The target was a bacterial DUF2249 domain-containing protein, with the sequence: MSDTEQVLDVRNEPPFRRHELIFRTYQALQPGEGFLLVNDHDPKPLYYQFSAEHAGEFTWDYVETGPDVWRVRIGRTAP

The starting design was a 79-residue helical minibinder: SNERLFKAVQRKFFLRIDELFALAKENKEKVKKEAKELEAYSKETLGELKEKMKGEEEYQKRIDKLAKIFEMLFKELKQ

This is the structural model for those sequences.
């Protein structure tokens, strides 16, 4: 399998656009796929929103935890 | 519908809380002030939602859970 992973870097996007882009990217995933979110702060509120809206359907793995760069692998679970 | 209203409220506050998490890197004192104001607004809004959905036990439980999540996030922002 290719190790190419979709990267979504939102650090240069305005805040309202970041949220929309992240959820749009997530909704486009096929089961078992994921993307690497690159952010400039802890996206912890986003985790809780995912938990509220997609419980049991997503994965969330911190890859880098700041202080300047935050990387989280967000995925859609396979059936 | 109740579901549309609940989700709209939930999404609004998660977005605004995330904006404060981003601001914390630049101005913690402003974040503390704005977090206190946003927290008060969230309690008022969730209280209104509970009253509007009175008798809807599932929504009452979901609103209570959301309030606890917000309290935790606001506590982090105010420290």
């Amino acid at each position: 399998m290719s190790d190419t992973e979709q990267v979504l870097d939102v650090r240069n996007e305005p805040p309202f656009r970041r949220h929309e882009l992240i959820f749009r990217t997530y909704q486009a995933l096929q089961p078992g796929e994921g993307f690497l979110l690159v952010n400039d702060h802890d996206p912890k509120p986003l985790y809780y929103q995912f938990s509220a809206e997609h419980a049991g359907e997503f994965t969330w793995d911190y890859v880098e935890t700041g202080p300047d760069v935050w990387r989280v692998r967000i995925g859609r679970t396979a059936p | 519908s109740n579901e549309r209203l609940f989700k709209a409220v939930q999404r609004k506050f998660f977005l605004r809380i995330d904006e404060l998490f981003a601001l914390a890197k630049e101005n913690k004192e402003k974040v503390k002030k704005e977090a206190k104001e946003l927290e008060a607004y969230s309690k008022e809004t969730l209280g209104e939602l509970k009253e509007k959905m009175k008798g809807e036990e599932e929504y009452q439980k979901r609103i209570d859970k959301l309030a606890k999540i917000f309290e935790m996030l606001f506590k982090e922002l105010k420290q």

The site combined the target's loop at Asp40, His41 and Asp42, the following helix bearing Lys44, Pro45, Tyr48, Gln49 and Glu53, and a neighboring patch at Pro15, Phe16 and His19. Along the binder's first helix, Arg11 paired with Glu53, Phe14 lay against Tyr48 and Gln49, and Asp18 hydrogen-bonded to His41. Its third helix brought Ile69, Met72 and Leu73 against Tyr48, and Glu76 to Lys44.

All structures and binding outcomes here were computed, and none was tested experimentally. Each variant was made from the parent sequence, meaning the best design up to that point.

## Variant 1: F21Q, E76W

Predicted affinity fell with F21Q and E76W. Binder Phe21 had rested on the target's Pro45, whereas glutamine lay against His41. Trp76 covered target Asp42, Lys44 and Pro45 but could not keep glutamate's salt bridge to Lys44. Either loss may have outweighed the added bulk.

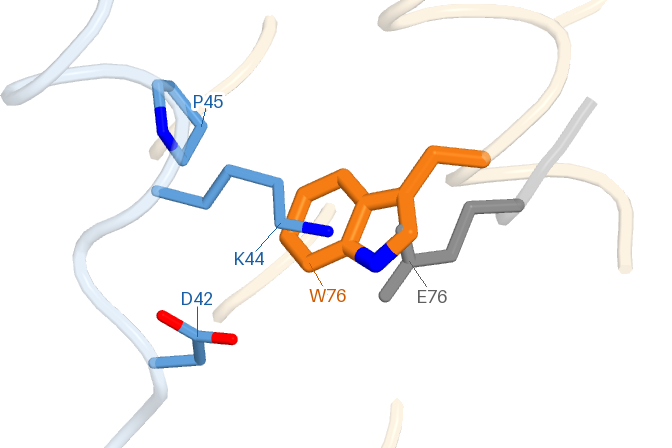
E76W is shown with the old side chain in gray, the new one in orange, and target Asp42, Lys44 and Pro45 in blue. Only one of the repeated predictions is pictured each time, with dashes for its possible hydrogen bonds; the text goes by what most predictions agree on, which may be fewer bonds.

## Variant 2: K12Q

K12Q left predicted binding essentially unchanged. Neither lysine nor glutamine at this first-helix position held a lasting contact with the target, and the mutation was not kept.

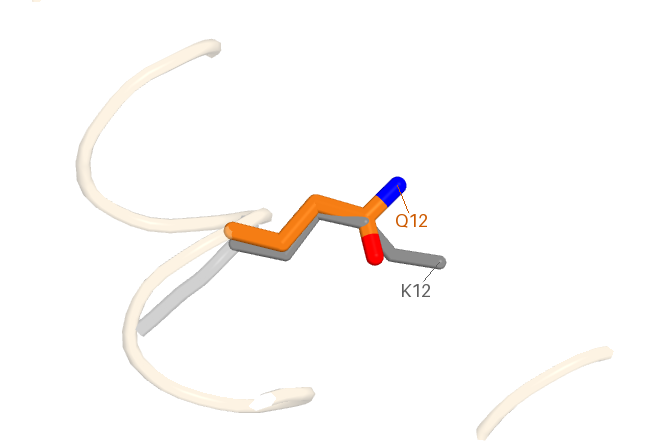
K12Q is shown with no target residue near enough to draw.

## Variant 3: I17V, D18Q, L73K

With I17V, D18Q and L73K, the modelled interface deteriorated sharply. The binder could not be placed reliably, so its new contacts were unknown. The mutations may have disturbed Ile17's packing on target Pro45, Asp18's hydrogen bond to His41, or Leu73's fit against Tyr48 and Lys44, where another positive charge could be repelled.

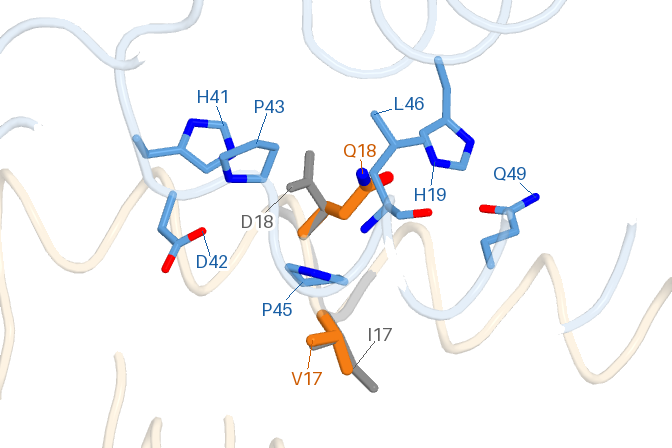
D18Q and I17V are overlaid on the parent's pose near target His41, Pro45 and Leu46.

## Variant 4: N27D

N27D was computed to be about neutral. This binder loop position engaged the target with neither side chain, and the starting design remained the parent sequence.

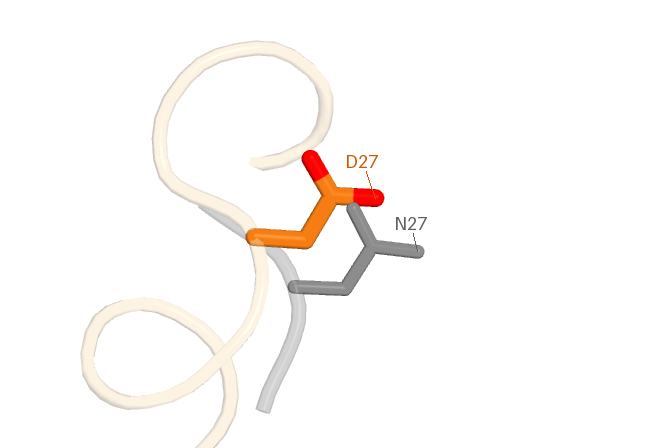
N27D appears without any target residue in drawing range.

## Variant 5: L15K, A22G

Together, L15K and A22G were predicted to boost binding. Lys15 kept leucine's contact with target His19 and also reached Phe16. Gly22 only grazed target His41, where alanine had packed, while the backbone of binder Asp18 gained a hydrogen bond to that histidine. Removing the methyl group may have let the helix settle closer, although the pairing obscured each mutation's share. Both were carried forward.

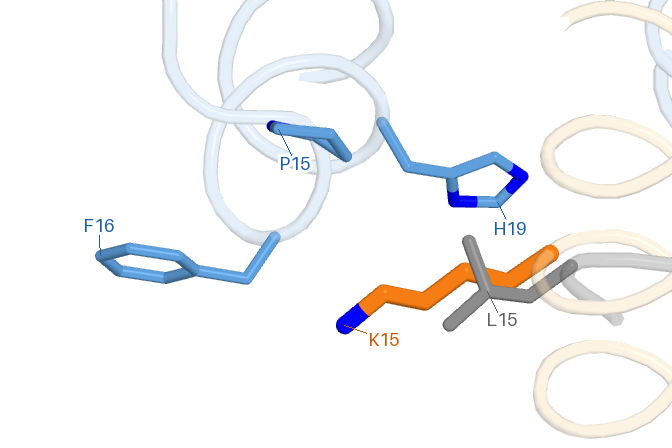
L15K is shown beside target Pro15, Phe16 and His19.

## Variant 6: F14N, E19A, E76P

Predicted binding was much weaker with F14N, E19A and E76P. Phe14's packing against target Tyr48 and Gln49 gave way to glancing contacts, while position 19 stayed marginal. Pro76 lost the salt bridge to target Lys44 and, lacking a backbone amide hydrogen, may also have distorted the binder's third helix.

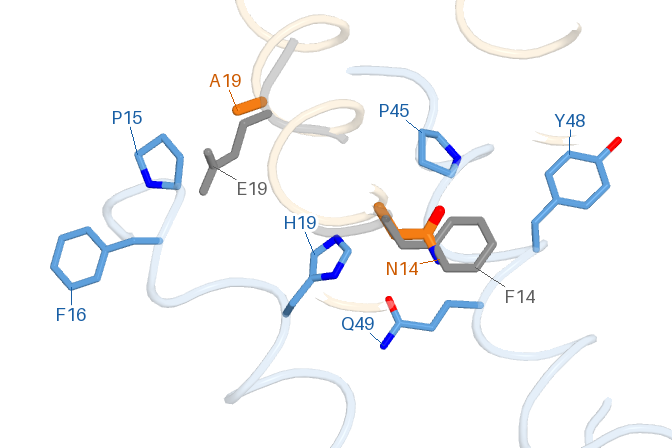
F14N and E19A are shown with target Pro15, Phe16, Pro45, Tyr48 and Gln49.

## Variant 7: F14K

F14K alone made predicted affinity fall steeply. No dependable binding orientation emerged. Phenylalanine had offered a broad, nonpolar face to target Tyr48 and Gln49, which a flexible, charged lysine probably could not replace.

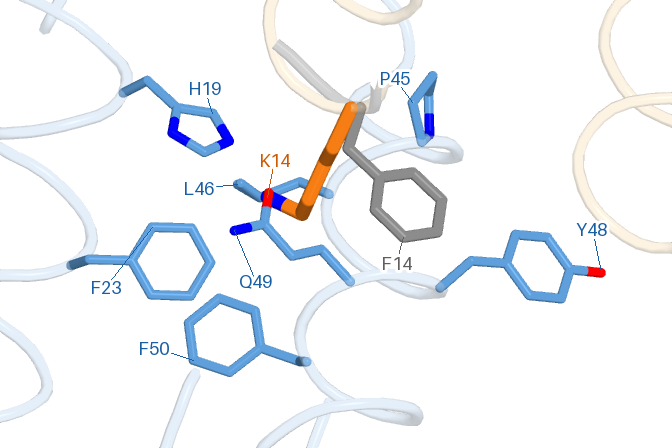
F14K is superimposed on the parent's pose among target Pro45, Leu46, Tyr48 and Gln49.

## Variant 8: I17L, E26I, E37I

The modelled interface improved with I17L, E26I and E37I, and all three entered the parent sequence. Leu17 lay on target Pro45 as isoleucine had, and positions 26 and 37 stayed out of contact. Binder Lys25 exchanged a hydrogen bond to the Asp40 backbone for packing against His41. These modest shifts did not clearly explain the gain.

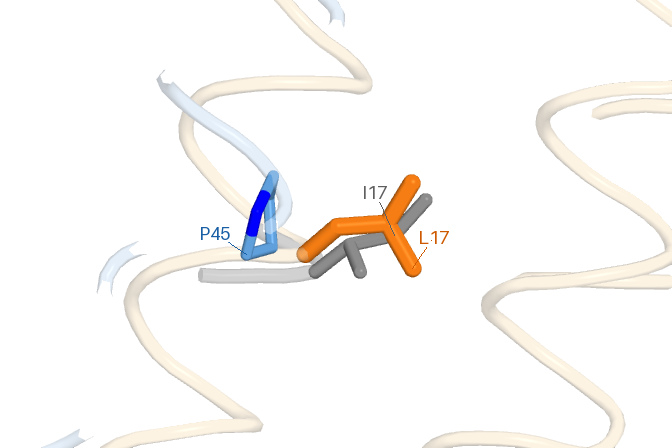
I17L is shown against target Pro45.

## Variant 9: F14M, L73V

The combination of F14M and L73V was computed to be highly unfavorable. It yielded no trustworthy complex. Both original residues had contacted target Tyr48, with Leu73 also reaching Lys44 and Pro45. Since the replacements were nonpolar too, size and shape probably mattered at one or both positions.

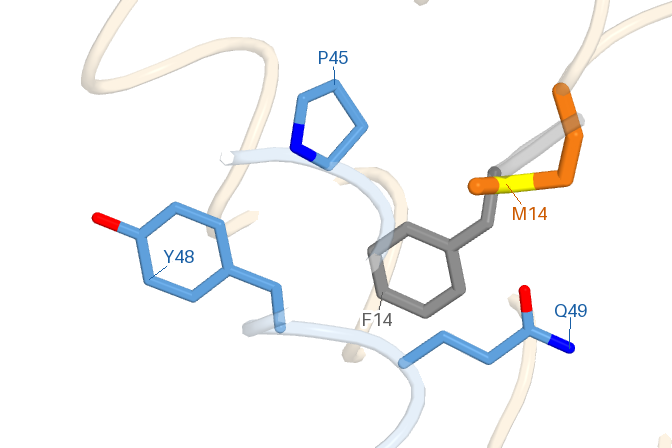
F14M is shown near target Pro45, Tyr48 and Gln49.

## Variant 10: F21H, L73M

F21H with L73M was predicted to diminish binding greatly. His21 retained target Pro45 and met His41 and Asp42, while Met73 retained Pro45 and Tyr48. Both lost contact with Lys44, and binder Leu17 came off Pro45, suggesting a looser fit around the target helix.

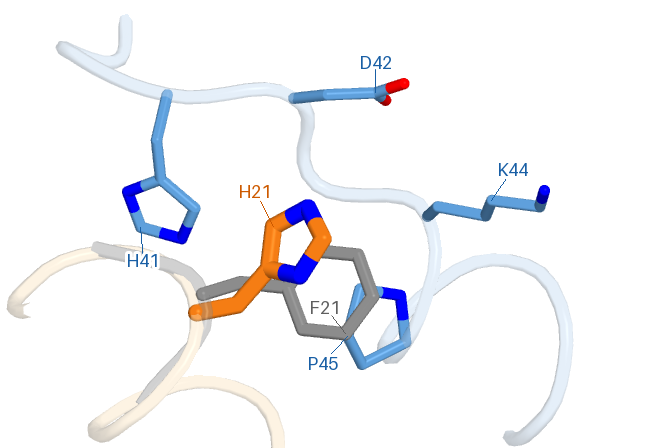
F21H is shown with target His41, Asp42, Lys44 and Pro45.

## Variant 11: K12Q, G22R

Predicted affinity fell markedly with K12Q and G22R. Arg22 packed against target His41, which glycine had only brushed, but brought its positive charge near the target's Arg18. Binder Asp18 also lost contact with Leu46. Because K12Q had been neutral earlier and again made no contact, repulsion or crowding by arginine was the likelier cause.

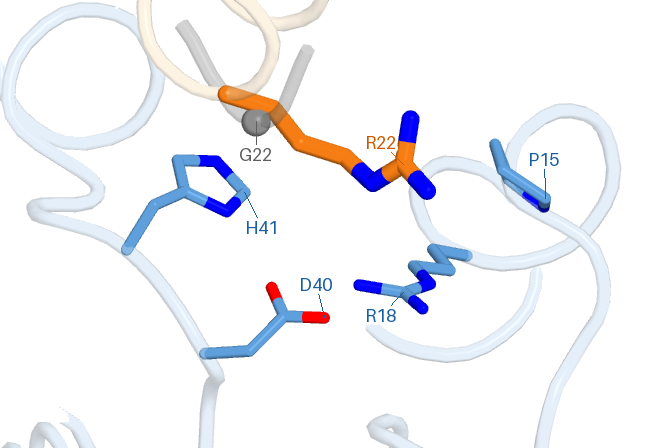
G22R is shown among target Pro15, Arg18, Asp40 and His41.

## Variant 12: K15L, N27D

K15L and N27D gave weaker predicted binding. Leu15 still touched target Phe16 and His19 but lacked lysine's hydrogen bond to the Phe16 backbone, and binder Asp18 slipped off Leu46. As N27D alone had made little difference, this reversion suggested that Lys15 contributed in its own right.

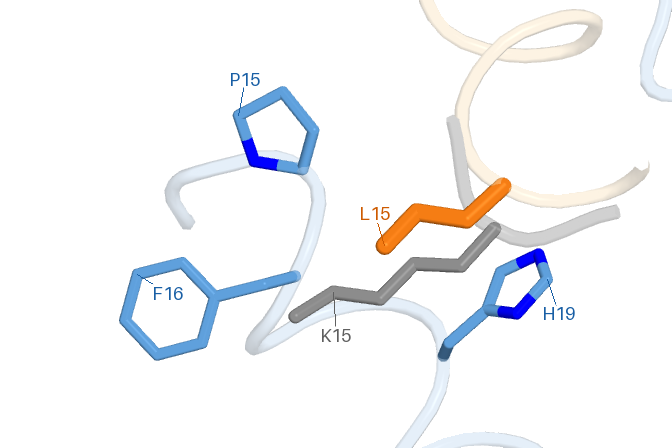
K15L is shown next to target Pro15, Phe16 and His19.

## Variant 13: K15Y, D18S

Combining K15Y and D18S made the modelled interface deteriorate severely. Tyr15 preserved lysine's contacts with target Phe16 and His19. The shorter Ser18, however, lost aspartate's hydrogen bonding to target His41 and only skimmed Pro45 and Leu46. That pointed toward D18S, without excluding a cost from tyrosine.

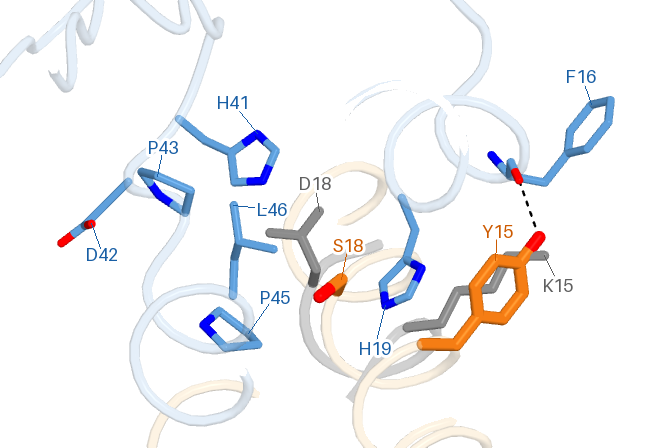
D18S and K15Y are shown with target Phe16, His19, His41, Pro45 and Leu46.

## Variant 14: F14E, K15T, L17Y

F14E, K15T and L17Y were computed to be strongly unfavorable. No reliable arrangement of the two proteins was found. Replacing the ring beside target Tyr48 with a charge echoed F14K, although a shorter residue near His19 or a bulkier one at Pro45 could also have contributed.

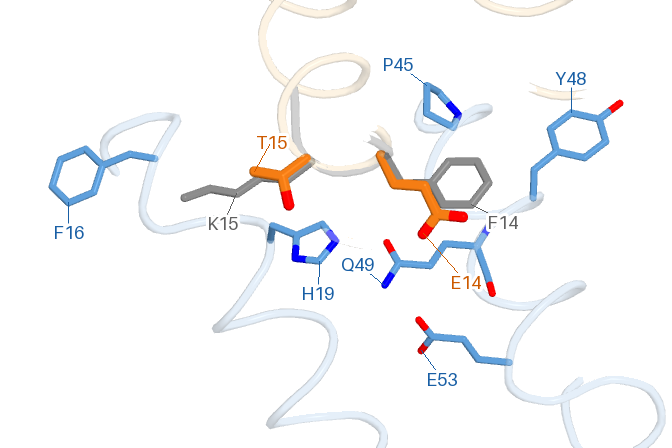
F14E and K15T are laid onto the parent's pose near target Phe16, His19, Tyr48 and Gln49.

## Variant 15: V31A

Predicted affinity rose with V31A, which joined the parent sequence. Neither side chain at this position in the binder's second helix had a persistent target contact, so the contacts offered no explanation. An indirect effect on the binder's fold was possible.

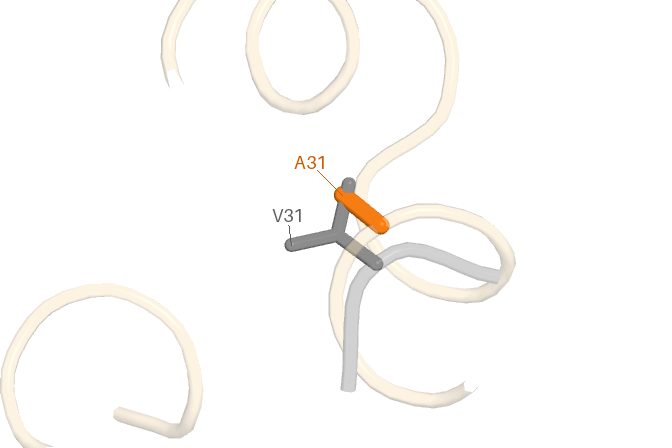
V31A is shown with no target residue close enough to include.

## Variant 16: E19Q, G22S, L73Q

With E19Q, G22S and L73Q, predicted binding became far weaker. Position 19 remained peripheral. Ser22 reached target Pro15 and hydrogen-bonded to target Arg18, but binder Asp18 lost its backbone hydrogen bond to His41 and its packing on His41 and Leu46. Gln73 left target Lys44 and put a polar group beside Pro45 and Tyr48. Either disturbance could have been costly.

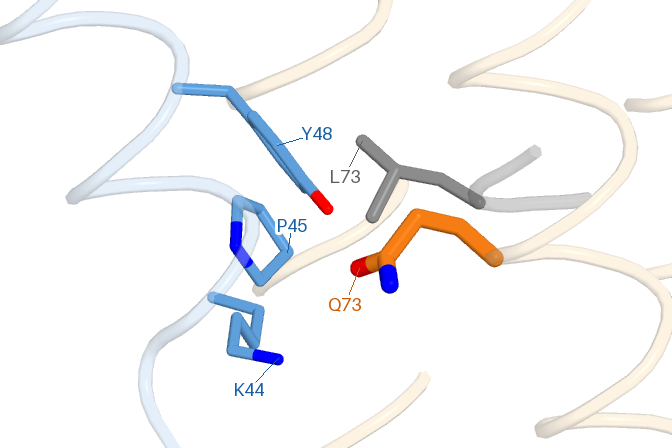
L73Q is shown beside target Lys44, Pro45 and Tyr48.

## Variant 17: K15N

K15N was predicted to diminish binding. Asn15 kept lysine's packing on target His19 and added a hydrogen bond to it, yet binder Asp18 lost contact with Leu46. The new bond apparently did not make up for lysine's reach or charge.

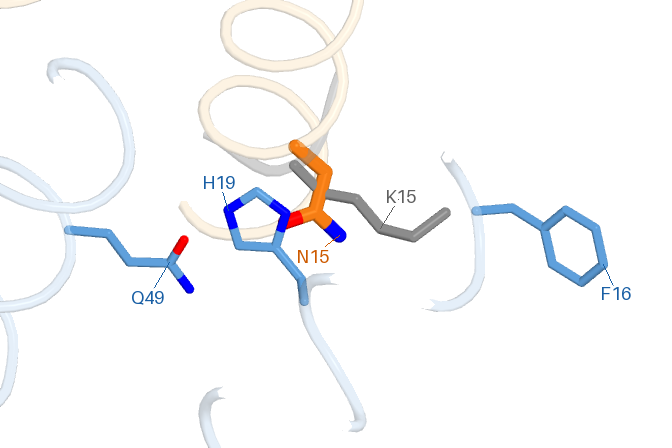
K15N is shown with target Phe16, His19 and Gln49.

## Variant 18: R11D, K15L

The modelled interface deteriorated with R11D and K15L. Asp11 hydrogen-bonded to target His19 and Gln49, but replaced arginine's salt bridge to Glu53 with a close approach of negative charges. Leu15 stayed against His19. Repulsion was a plausible cause, though K15L had already accompanied a decline.

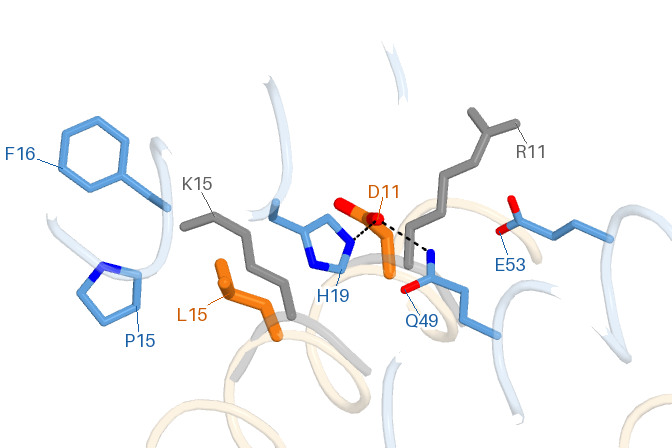
R11D and K15L are shown near target Phe16, His19, Gln49 and Glu53.

## The resulting design

Variant 15 was the best overall, with far stronger predicted binding than the start and a confidently modelled interface. It carried L15K, I17L, A22G, E26I, V31A and E37I.

Its sequence was: SNERLFKAVQRKFFKRLDELFGLAKINKEKAKKEAKILEAYSKETLGELKEKMKGEEEYQKRIDKLAKIFEMLFKELKQ

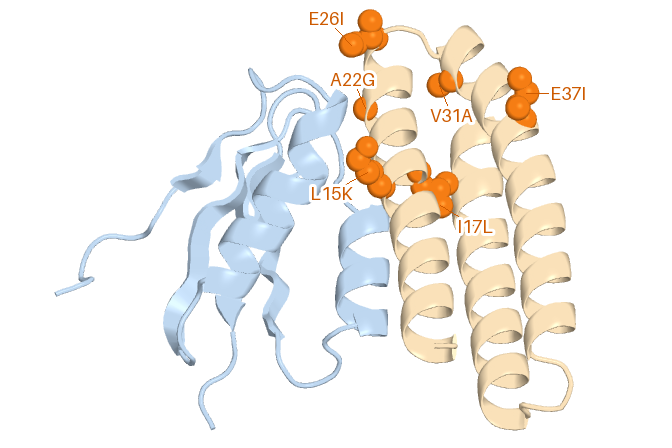
The final complex is shown with the target in pale blue, the binder in pale orange, and side chains that differ from the start as orange spheres.

## What the target favored

The predictions favored well-fitted nonpolar side chains around the target's Pro45 and Tyr48: phenylalanine at binder positions 14 and 21, and leucine at 17 and 73, beside the untested Ile69 and Met72. The evidence was clearest for Phe14, the only one of these mutated alone.

At target His41, they favored a hydrogen-bonding aspartate at binder position 18, with glycine at 22 apparently leaving it room. Near target His19, lysine at 15 fared better than leucine or asparagine. The best design also kept binder Arg11 and Glu76 opposite target Glu53 and Lys44, though neither salt bridge was tested in isolation.

The changes to avoid, by these predictions, were removing the ring at binder position 14, replacing Asp18, enlarging residue 22, making 21 or 73 polar, and placing like charges near the target's Arg18 or Glu53. New contacts often failed to raise predicted affinity when existing packing was lost.